An antibody Fv against a Mycobacterium leprae dehydratase

The starting design is an antibody Fv that sits across a mostly helical face of the putative pterin-4-alpha-carbinolamine dehydratase of Mycobacterium leprae. All structures and binding effects here, however plausible, are computed rather than measured.

Target sequence: MTVLTDEQVDAALLDLNDWKHTDGALCRSIKFPTFLAGIDAVCRVAEHAETKDHHPDIDIRYRTVTFILVTHYADGITKKDITMARDIDRLIGD

Starting design: VH: QITLKESGPTLVKPTQTLTLTCTFSGFSLGTDPVIISWIRQPPGKALEWLALIFLMGSKKNNPSLKSRLTVTKDTSKNQVVLTMTNMDPVDTATYYCAREDVTLGLDYWGQGTLVTVSS VL: DIQMTQSPSSLSTSVGDRVTITCRASQGIRNGLAWYQQKPGKAPKLLIYEASSLRSGVASRFSGSGSGTDFTFTISSLQPEDVATYFCQQYQKYPVTFGQGTKLEIK

Computed backbone of the complex, before any changes:
């Protein structure tokens, strides 16, 4: 498992426009039209995270859900985080 | 070995409700985090995605068909059910269920069932 | 909704020829695109996912490329068993949408 450099993360983010590199993690916040729509999205992401054995931190503030990705045991951002960010975007499916 | 099979009526009259069942083997709706989608194909035409359902019950419907579609699951029977109201001859199509994967797209399909809507 | 426009709608060519089919998305879909083969009376079969990745068990003569809005599917050397309709599908955004298909025949 290889920790990506900041340059590699920034390059990957060119294809992940809704994600930011913040405080050593990838972060995306989404404001949903209803609280239950946000919970529903969290459930879809949780199901997928279990299949990949790679789990975002999830912060829920009413209708705003923030997904936070970092590989804790590697102490950095890895390809698993980049792949999960793409997967989350598809699961949200705007 | 993963298999999906559609079952239900092959002839429906206009205004009636269509109910189709997708039965699975090789994975469990009760425990496996999978996405099941319904897709249709009118004769000689493009495929149209109808709806999907997640393990925990999250659902999405094609907005063009919005209130006509209901998708439910019965985990004890390993089945997903599509209900489509107010059928019309333009809804004549082969109906497929398929497993949807975030990475692969639609990786396993049922054989499909032709539903004809006519008087 | 993201429209997928495929070209050509039909194609007739010879065994051993290189076949190229294109698919254009009305909005950017990154690499969230798959290619399917469908033979008459049969369900579609997934060949290519994420624009360029070959599904396990699919012959190496099939390939895909592209990202964003413009995508290409290639059969490097057409075989008799490749007679089918081919179509693309985007799965980056809901609703999932399909190209209208390309009917491939042998002369």
């Amino acid at each position: 498992m290889t920790v990506l450099t900041d340059e590699q993360v920034d390059a990957a983010l060119l294809d992940l426009n809704d994600w930011k590199h913040t405080d050593g993690a990838l972060c995306r916040s989404i404001k949903f039209p209803t609280f239950l729509a946000g919970i529903d999205a969290v459930c879809r992401v949780a199901e997928h995270a279990e299949t990949k054995d790679h789990h975002p931190d999830i912060d829920i503030r009413y209708r705003t859900v923030t997904f936070i990705l970092v590989t804790h045991y590697a102490d950095g951002i890895t390809k698993k985080d980049i792949t999960m960010a793409r997967d989350i975007d598809r699961l949200i499916g705007d | 070995q993963i298999t999906l099979k559609e079952s239900g009526p092959t002839l429906v009259k206009p205004t009636q409700t269509l109910t189709l069942t997708c039965t699975f083997s090789g994975f469990s709706l009760g425990t496996d985090p999978v996405i099941i989608s319904w897709i249709r194909q009118p004769p000689g035409k493009a495929l149209e995605w109808l709806a999907l359902i997640f393990l925990m019950g999250s659902k999405k419907n094609n907005p063009s068909l919005k209130s006509r579609l209901t998708v439910t699951k019965d985990t004890s029977k390993n089945q997903v059910v599509l209900t489509m109201t107010n059928m019309d001859p333009v809804d004549t199509a082969t109906y497929y269920c398929a497993r949807e994967d975030v990475t692969l797209g639609l990786d396993y399909w049922g054989q499909g069932t032709l539903v004809t809507v006519s008087s | 909704d993201i429209q997928m426009t495929q070209s050509p709608s039909s194609l007739s060519t010879s065994v051993g020829d290189r076949v190229t089919i294109t698919c254009r998305a009305s909005q950017g879909i990154r690499n969230g695109l798959a290619w399917y083969q469908q033979k008459p009376g049969k369900a579609p079969k997934l060949l290519i996912y994420e624009a360029s990745s070959l599904r396990s068990g699919v012959a190496s003569r099939f390939s895909g490329s592209g990202s964003g809005t413009d995508f290409t599917f290639t059969i490097s050397s057409l075989q008799p068993e490749d007679v089918a309709t081919y179509f693309c599908q985007q799965y980056q955004k809901y609703p999932v949408t399909f190209g209208q298909g390309t009917k491939l025949e042998i002369k």

Binder residues carry H: or L: for the heavy or light chain, and target residues have no prefix. Numbering is sequential along each chain.

H:Phe54 lies against Arg44, Glu47 and Leu91, while H:Val102 nestles among His48, Asp87, Arg90 and Leu91. H:Ser58 hydrogen-bonds to Asp40 and Arg44, with H:Lys60 near the same arginine. The light chain surrounds Arg90 with L:Asn31, L:Glu50, L:Tyr91 and L:Gln92, and reaches Asp15 and Asp89 through L:Arg30.

The first trial combines H:Met56Leu, L:Arg30Ser, L:Arg55Gln and L:Lys93Arg, and the predicted effect is that binding gets neither stronger nor weaker. Leucine reproduces methionine's contacts with Cys43 and Glu47. Serine gives up the Asp89 salt bridge, which suggests that this pairing is dispensable here. The other swaps hardly engage the target, and the starting design stays.

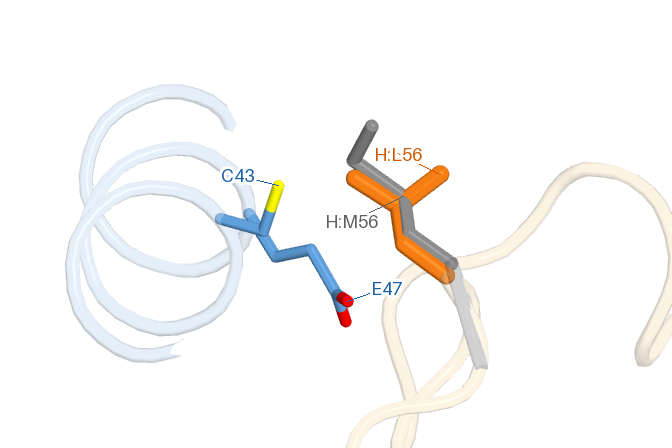
H:Met56Leu beside Cys43 and Glu47, with the old side chain gray, the new one orange and target residues blue. Only one of the repeated predictions is pictured each time, with dashes for its possible hydrogen bonds; the text counts only contacts that most of the models share.

For the variant with H:Val102Lys, L:Arg30Tyr and L:Gln92Trp, the predicted strength of binding shrinks sharply. The Fv finds no reliable placement, so its new contacts cannot be read. A long, charged lysine may fit poorly where valine lay against Leu91, but the new aromatics could also be responsible.

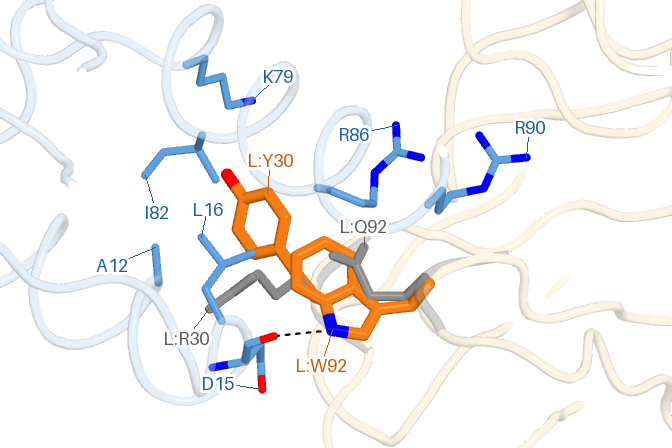
L:Arg30Tyr and L:Gln92Trp near Asp15, Arg86 and Arg90, with the old binder laid onto the new pose.

For H:Phe54Tyr, L:Arg30Asn and L:Lys93Tyr, the model expects binding to fall. H:Tyr54 keeps the ring's packing partners, L:Asn30 loses the Asp89 bridge, and L:Tyr93 makes no lasting contact. Since that bridge went without a net penalty in the first trial, the contacts do not clearly explain the decline.

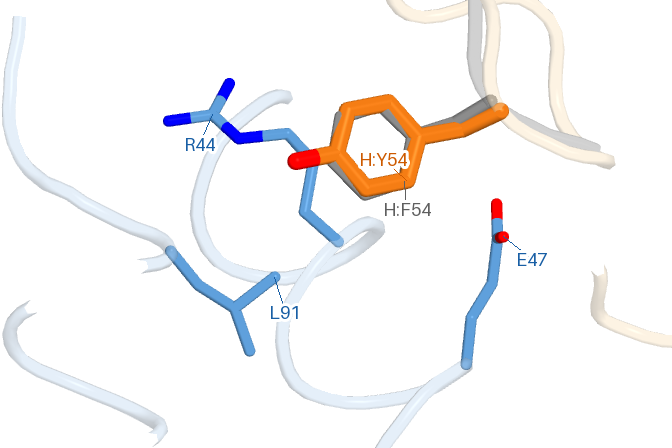
H:Phe54Tyr among Arg44, Glu47 and Leu91.

When H:Met56Asn, H:Ser58Tyr and L:Tyr91Thr enter the starting design, predicted binding is greatly weakened. The Fv adopts another pose, with H:Asn56 and H:Tyr58 over the stretch from Glu7 to Asp15. Perhaps tyrosine is too large for serine's place by Asp40 and Arg44, while threonine cannot replace a ring against Arg90.

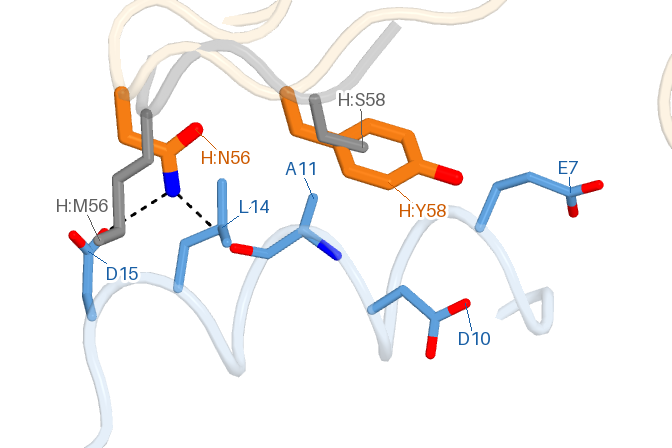
H:Ser58Tyr and H:Met56Asn by Glu7, Asp10, Ala11, Leu14 and Asp15, with the old binder laid onto the new pose.

The expected effect of H:Met56Tyr, L:Glu50Tyr and L:Tyr94Trp is that binding gets weaker. L:Tyr50 hydrogen-bonds to Asp87 and Arg90 but cannot balance the arginine's charge as glutamate did. L:Trp94 trades the backbone bond to Gly93 for contact with Leu91, and H:Tyr56 leaves Cys43. Any of these losses could contribute.

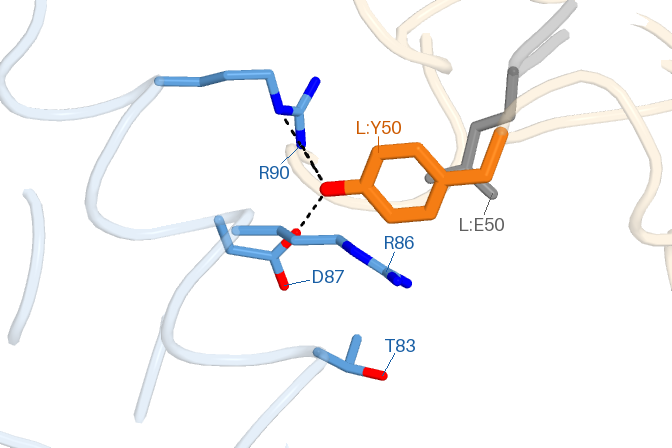
L:Glu50Tyr with Thr83, Arg86, Asp87 and Arg90.

For the H:Met56Lys, L:Gln92Asp and L:Tyr94Gln variant, the computed strength of binding shrinks. L:Asp92 forms a salt bridge to Arg90, but L:Glu50 loses its own, so the extra acid seems only to replace an existing partner. H:Lys56 forms no bridge to Glu47 despite lying against it, and L:Gln94 lets go of Gly93.

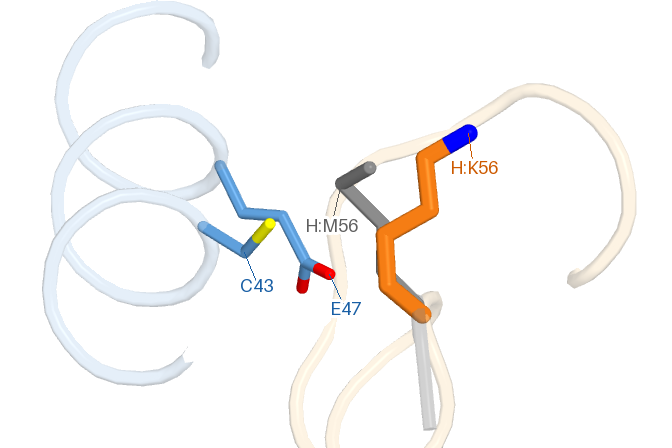
H:Met56Lys next to Cys43 and Glu47.

For H:Met56Leu, H:Lys60Glu, L:Arg30Lys and L:Asn31Ser, the model expects binding to rise substantially. H:Glu60 turns a like-charge encounter with Arg44 into a salt bridge, and the H:Lys59 backbone now bonds to that arginine too. L:Lys30 exchanges Asp89 for Asn17, L:Ser31 drops the hydrogen bond to Arg90, and H:Leu56 preserves the old contacts. The charge reversal is an attractive explanation, though this trial does not isolate it. All four swaps go forward in the best design so far.

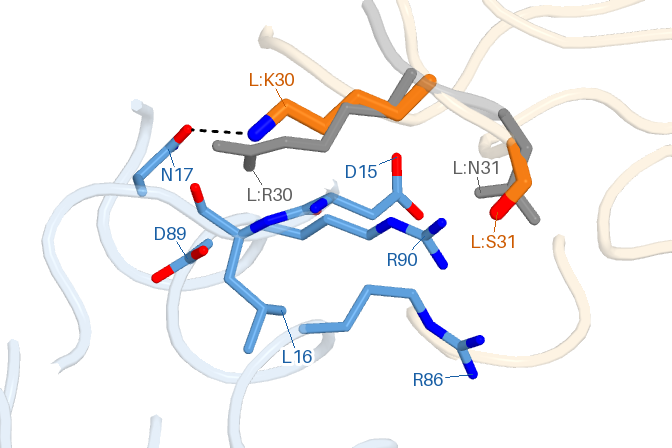
L:Arg30Lys and L:Asn31Ser with Asp15, Asn17, Arg86, Asp89 and Arg90.

When H:Leu55Phe, H:Thr103Asn and L:Lys93Arg are added to that design, predicted binding is essentially unchanged. Phenylalanine meets Glu47 just as leucine did, partly through its backbone, so the ring appears to add little. H:Asn103 loses a hydrogen bond to Asp87, while L:Arg93 comes to rest on Asp94. None is kept.

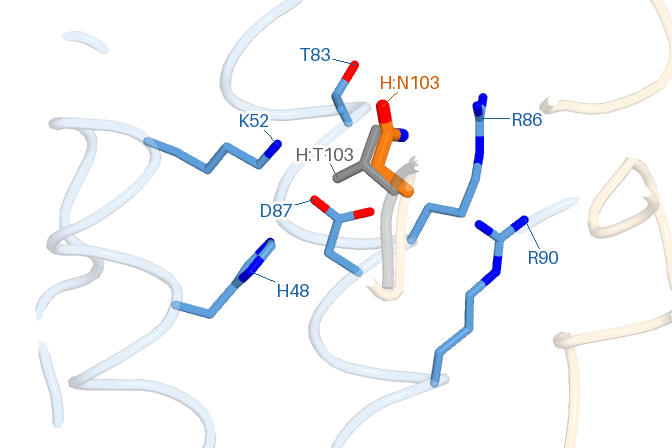
H:Thr103Asn near Lys52, Thr83, Asp87 and Arg90.

The predicted effect of H:Pro33Gly, H:Asp107Glu and L:Lys30Ser is that binding stays about level. Glycine loses proline's packing but keeps the backbone bond to Thr51, serine gives up the bonds to Asp15 and Asn17, and H:Glu107 stays off the target. The lost contacts look peripheral, and the best design so far stands.

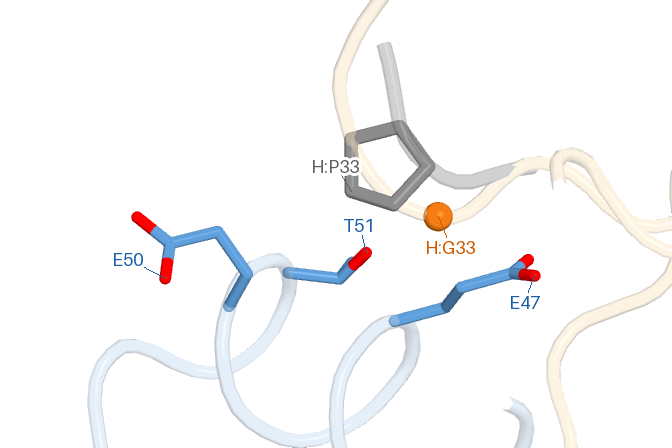
H:Pro33Gly beside Glu47, Glu50 and Thr51.

For the variant with H:Leu55Ser, H:Glu60Lys, H:Asp107Glu and L:Val96Arg, the predicted strength of binding persists. Restoring lysine removes the Arg44 bridge and nearby hydrogen bonds, while L:Lys30 gains a bridge to Asp89. H:Ser55 retains the backbone bond to Glu47, and L:Arg96 only grazes Arg90. Either the other swaps compensate, or H:Glu60 matters less than its chemistry suggests. This set is not adopted.

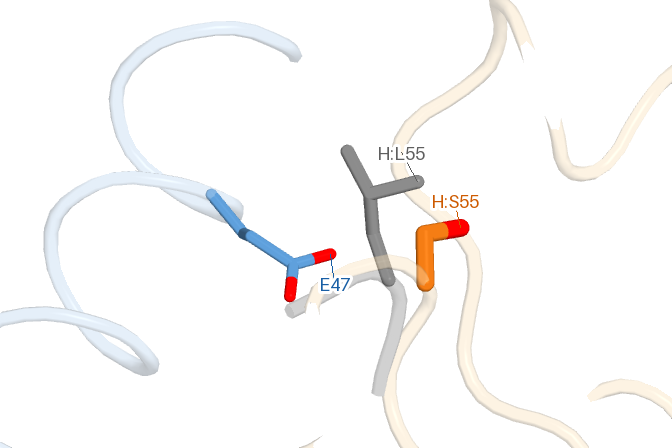
H:Leu55Ser next to Glu47.

For H:Pro33Gly, L:Lys30Arg and L:Val96Arg, the model expects binding to rise slightly. L:Arg30 now bridges Asp18 and Asp89, an acidic pair well suited to a long positive side chain. H:Gly33 and L:Arg96 make only glancing contact, and H:Thr103 shifts its bond from Asp87 to Arg86. The new bridges may account for the small gain, and all three swaps carry forward.

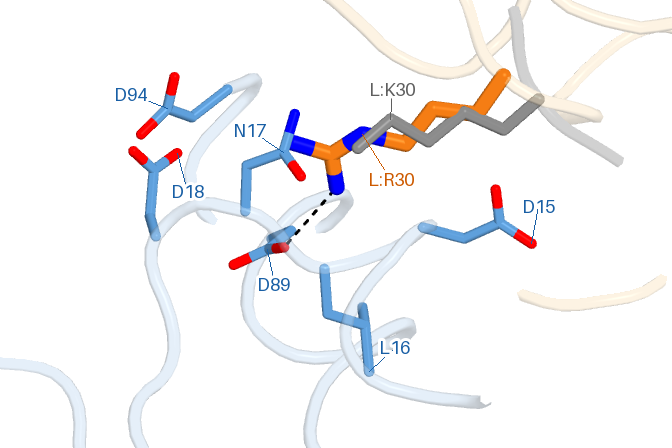
L:Lys30Arg with Asp15, Asn17, Asp18 and Asp89.

When H:Ile35Tyr, H:Phe54Tyr, L:Gly32Trp and L:Gln92Asn are introduced into the best design so far, modelled binding is much weakened. L:Trp32 leans on Arg86 and Arg90, and H:Tyr54 bonds to the Leu91 backbone. However, H:Val102 loses His48, Asp87 and its backbone bond to Arg90, and the shorter L:Asn92 no longer reaches Asp94. The added bulk may be levering the valine out of its seat.

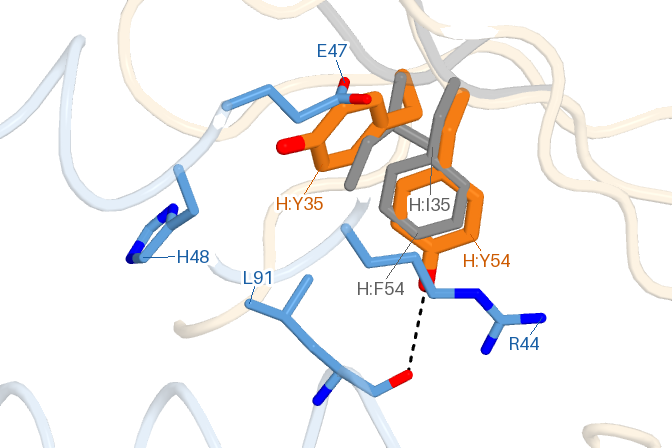
H:Phe54Tyr and H:Ile35Tyr among Arg44, Glu47, His48 and Leu91.

The computed effect of H:Gly33Pro, H:Asp107Glu and L:Arg30Lys is no real change in binding. Lysine holds Asp18 and Asp89 as arginine did, so either positive group seems to serve. Proline regains Glu47 and Thr51 without evident benefit, and the swaps are set aside.

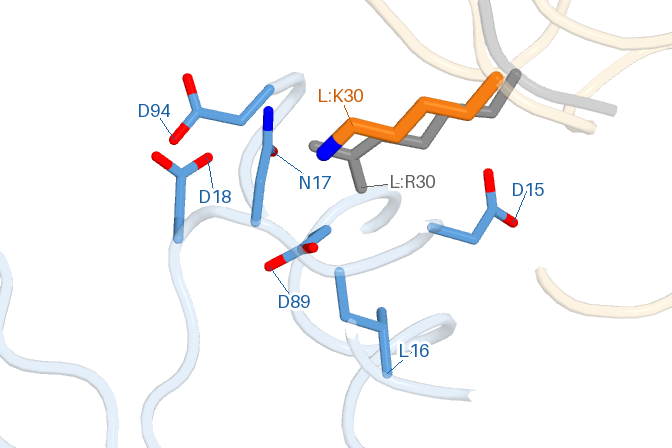
L:Arg30Lys near Asp15, Asp18 and Asp89.

For the H:Phe54Gln, H:Val102Arg, L:Lys93Arg and L:Tyr94Met variant, the expected strength of binding shrinks drastically, and no dependable pose emerges. H:Phe54, H:Val102 and L:Tyr94 all lay against Leu91, so replacing them together plausibly dismantles the hydrophobic centre of the interface. Their separate shares are unknown.

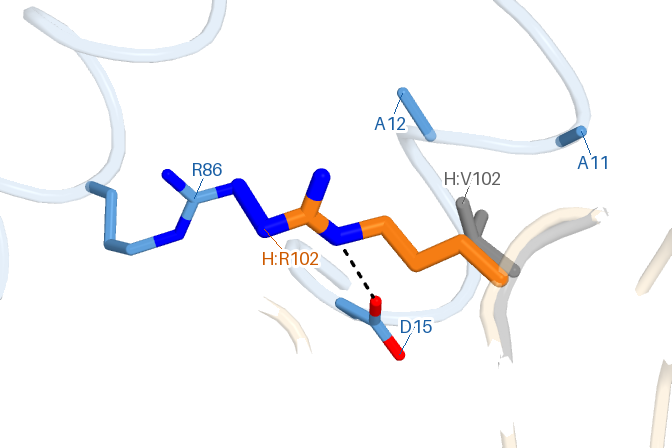
H:Val102Arg near Ala11, Ala12, Asp15 and Arg86, with the old binder laid onto the new pose.

For H:Gly33Arg, H:Ser58Asn and H:Val102Gln, the model expects binding to fall. H:Gln102 stays in the valine's site but loses His48 and the backbone bond to Arg90. H:Asn58 no longer hydrogen-bonds to Arg44, and H:Arg33 lies along Glu47 and Glu50 without forming a salt bridge. The compact valine and serine probably fit their sites better.

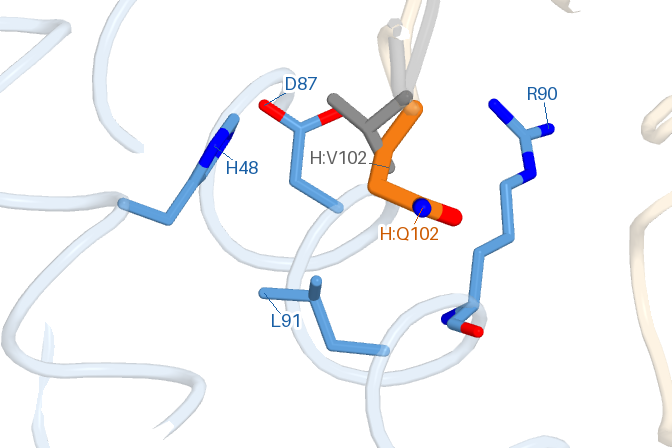
H:Val102Gln among His48, Asp87, Arg90 and Leu91.

When H:Leu55Ser, H:Asp107Glu and L:Arg30Lys are introduced, predicted binding is slightly improved, and all three are kept. H:Ser55 offers its hydroxyl to Glu47, where leucine bonded only through the backbone. L:Lys30 keeps its salt bridges and adds Asp15 and Asn17, while H:Glu107 remains out of contact. Each swap has also appeared in a neutral trial, so the benefit may depend on the combination.

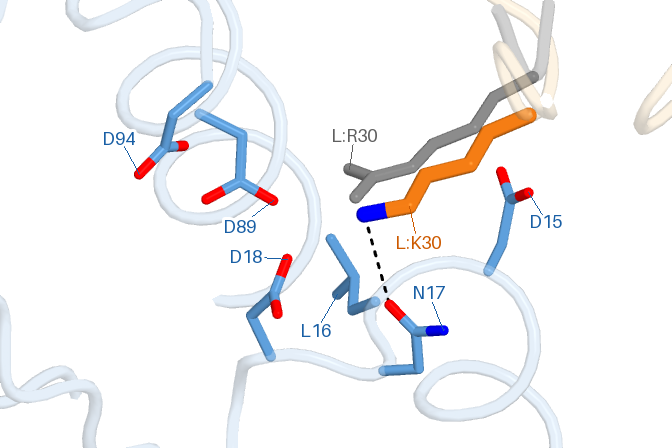
L:Arg30Lys with Asp15, Asn17, Asp18 and Asp89.

The predicted effect of H:Phe54Asn, H:Leu56Phe, L:Lys30Arg and L:Lys93Arg is that binding gets far weaker. The arginines and H:Phe56 maintain or extend their predecessors' contacts, but H:Asn54 loses Leu91 and scarcely reaches Arg44. The missing ring is the most plausible cause, since a small amide cannot cover the same nonpolar surface.

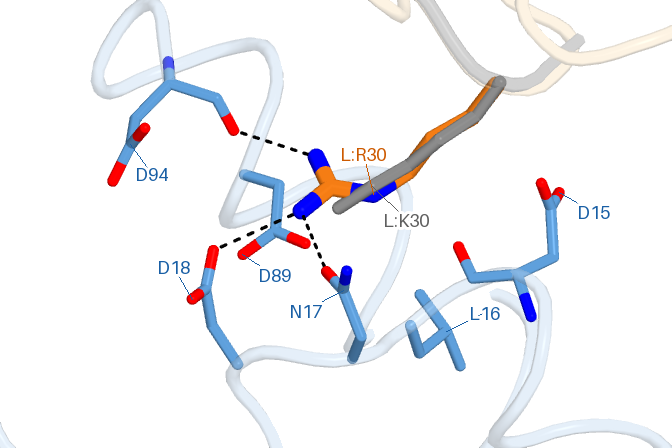
L:Lys30Arg with Asp15, Asn17, Asp18, Asp89 and Asp94.

The best design overall comes from the sixteenth trial and is predicted to bind far better than the start, with a confidently modelled interface. It carries H:Pro33Gly, H:Leu55Ser, H:Met56Leu, H:Lys60Glu, H:Asp107Glu, L:Arg30Lys, L:Asn31Ser and L:Val96Arg.

Final design: VH: QITLKESGPTLVKPTQTLTLTCTFSGFSLGTDGVIISWIRQPPGKALEWLALIFSLGSKENNPSLKSRLTVTKDTSKNQVVLTMTNMDPVDTATYYCAREDVTLGLEYWGQGTLVTVSS VL: DIQMTQSPSSLSTSVGDRVTITCRASQGIKSGLAWYQQKPGKAPKLLIYEASSLRSGVASRFSGSGSGTDFTFTISSLQPEDVATYFCQQYQKYPRTFGQGTKLEIK

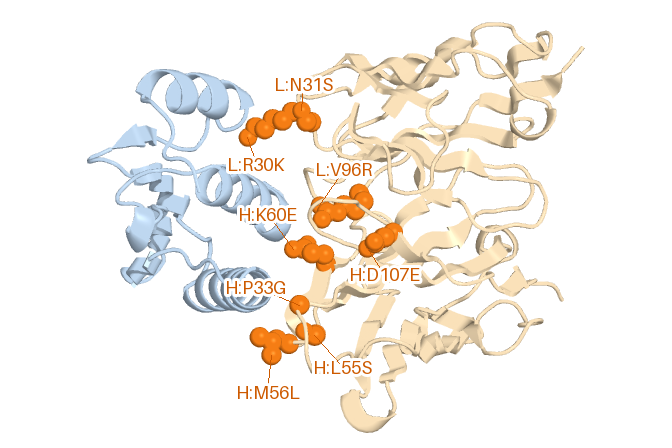
The final complex, with the target pale blue, the binder pale orange and side chains that differ from the start as orange spheres.

Against this target, the predictions favor a hydrophobic centre on Leu91, made of the H:Phe54 ring and the compact H:Val102, with L:Tyr94 alongside at Ile92 and Gly93. Around it they favor complementary polar groups: L:Glu50 and L:Gln92 at Arg90, backed by the L:Tyr91 ring, and a small hydroxyl from H:Ser58 at Asp40 and Arg44. H:Glu60 opposite Arg44, H:Ser55 at Glu47, and L:Lys30 or L:Arg30 by Asp18 and Asp89 suit their partners, though none appears indispensable.

Because the swaps always came in groups, these assignments are inferences. The predictions disfavor polar or charged replacements for H:Phe54 and H:Val102, added bulk near the valine or in place of H:Ser58, and new contacts bought at the cost of the existing hold on Arg90 and Leu91.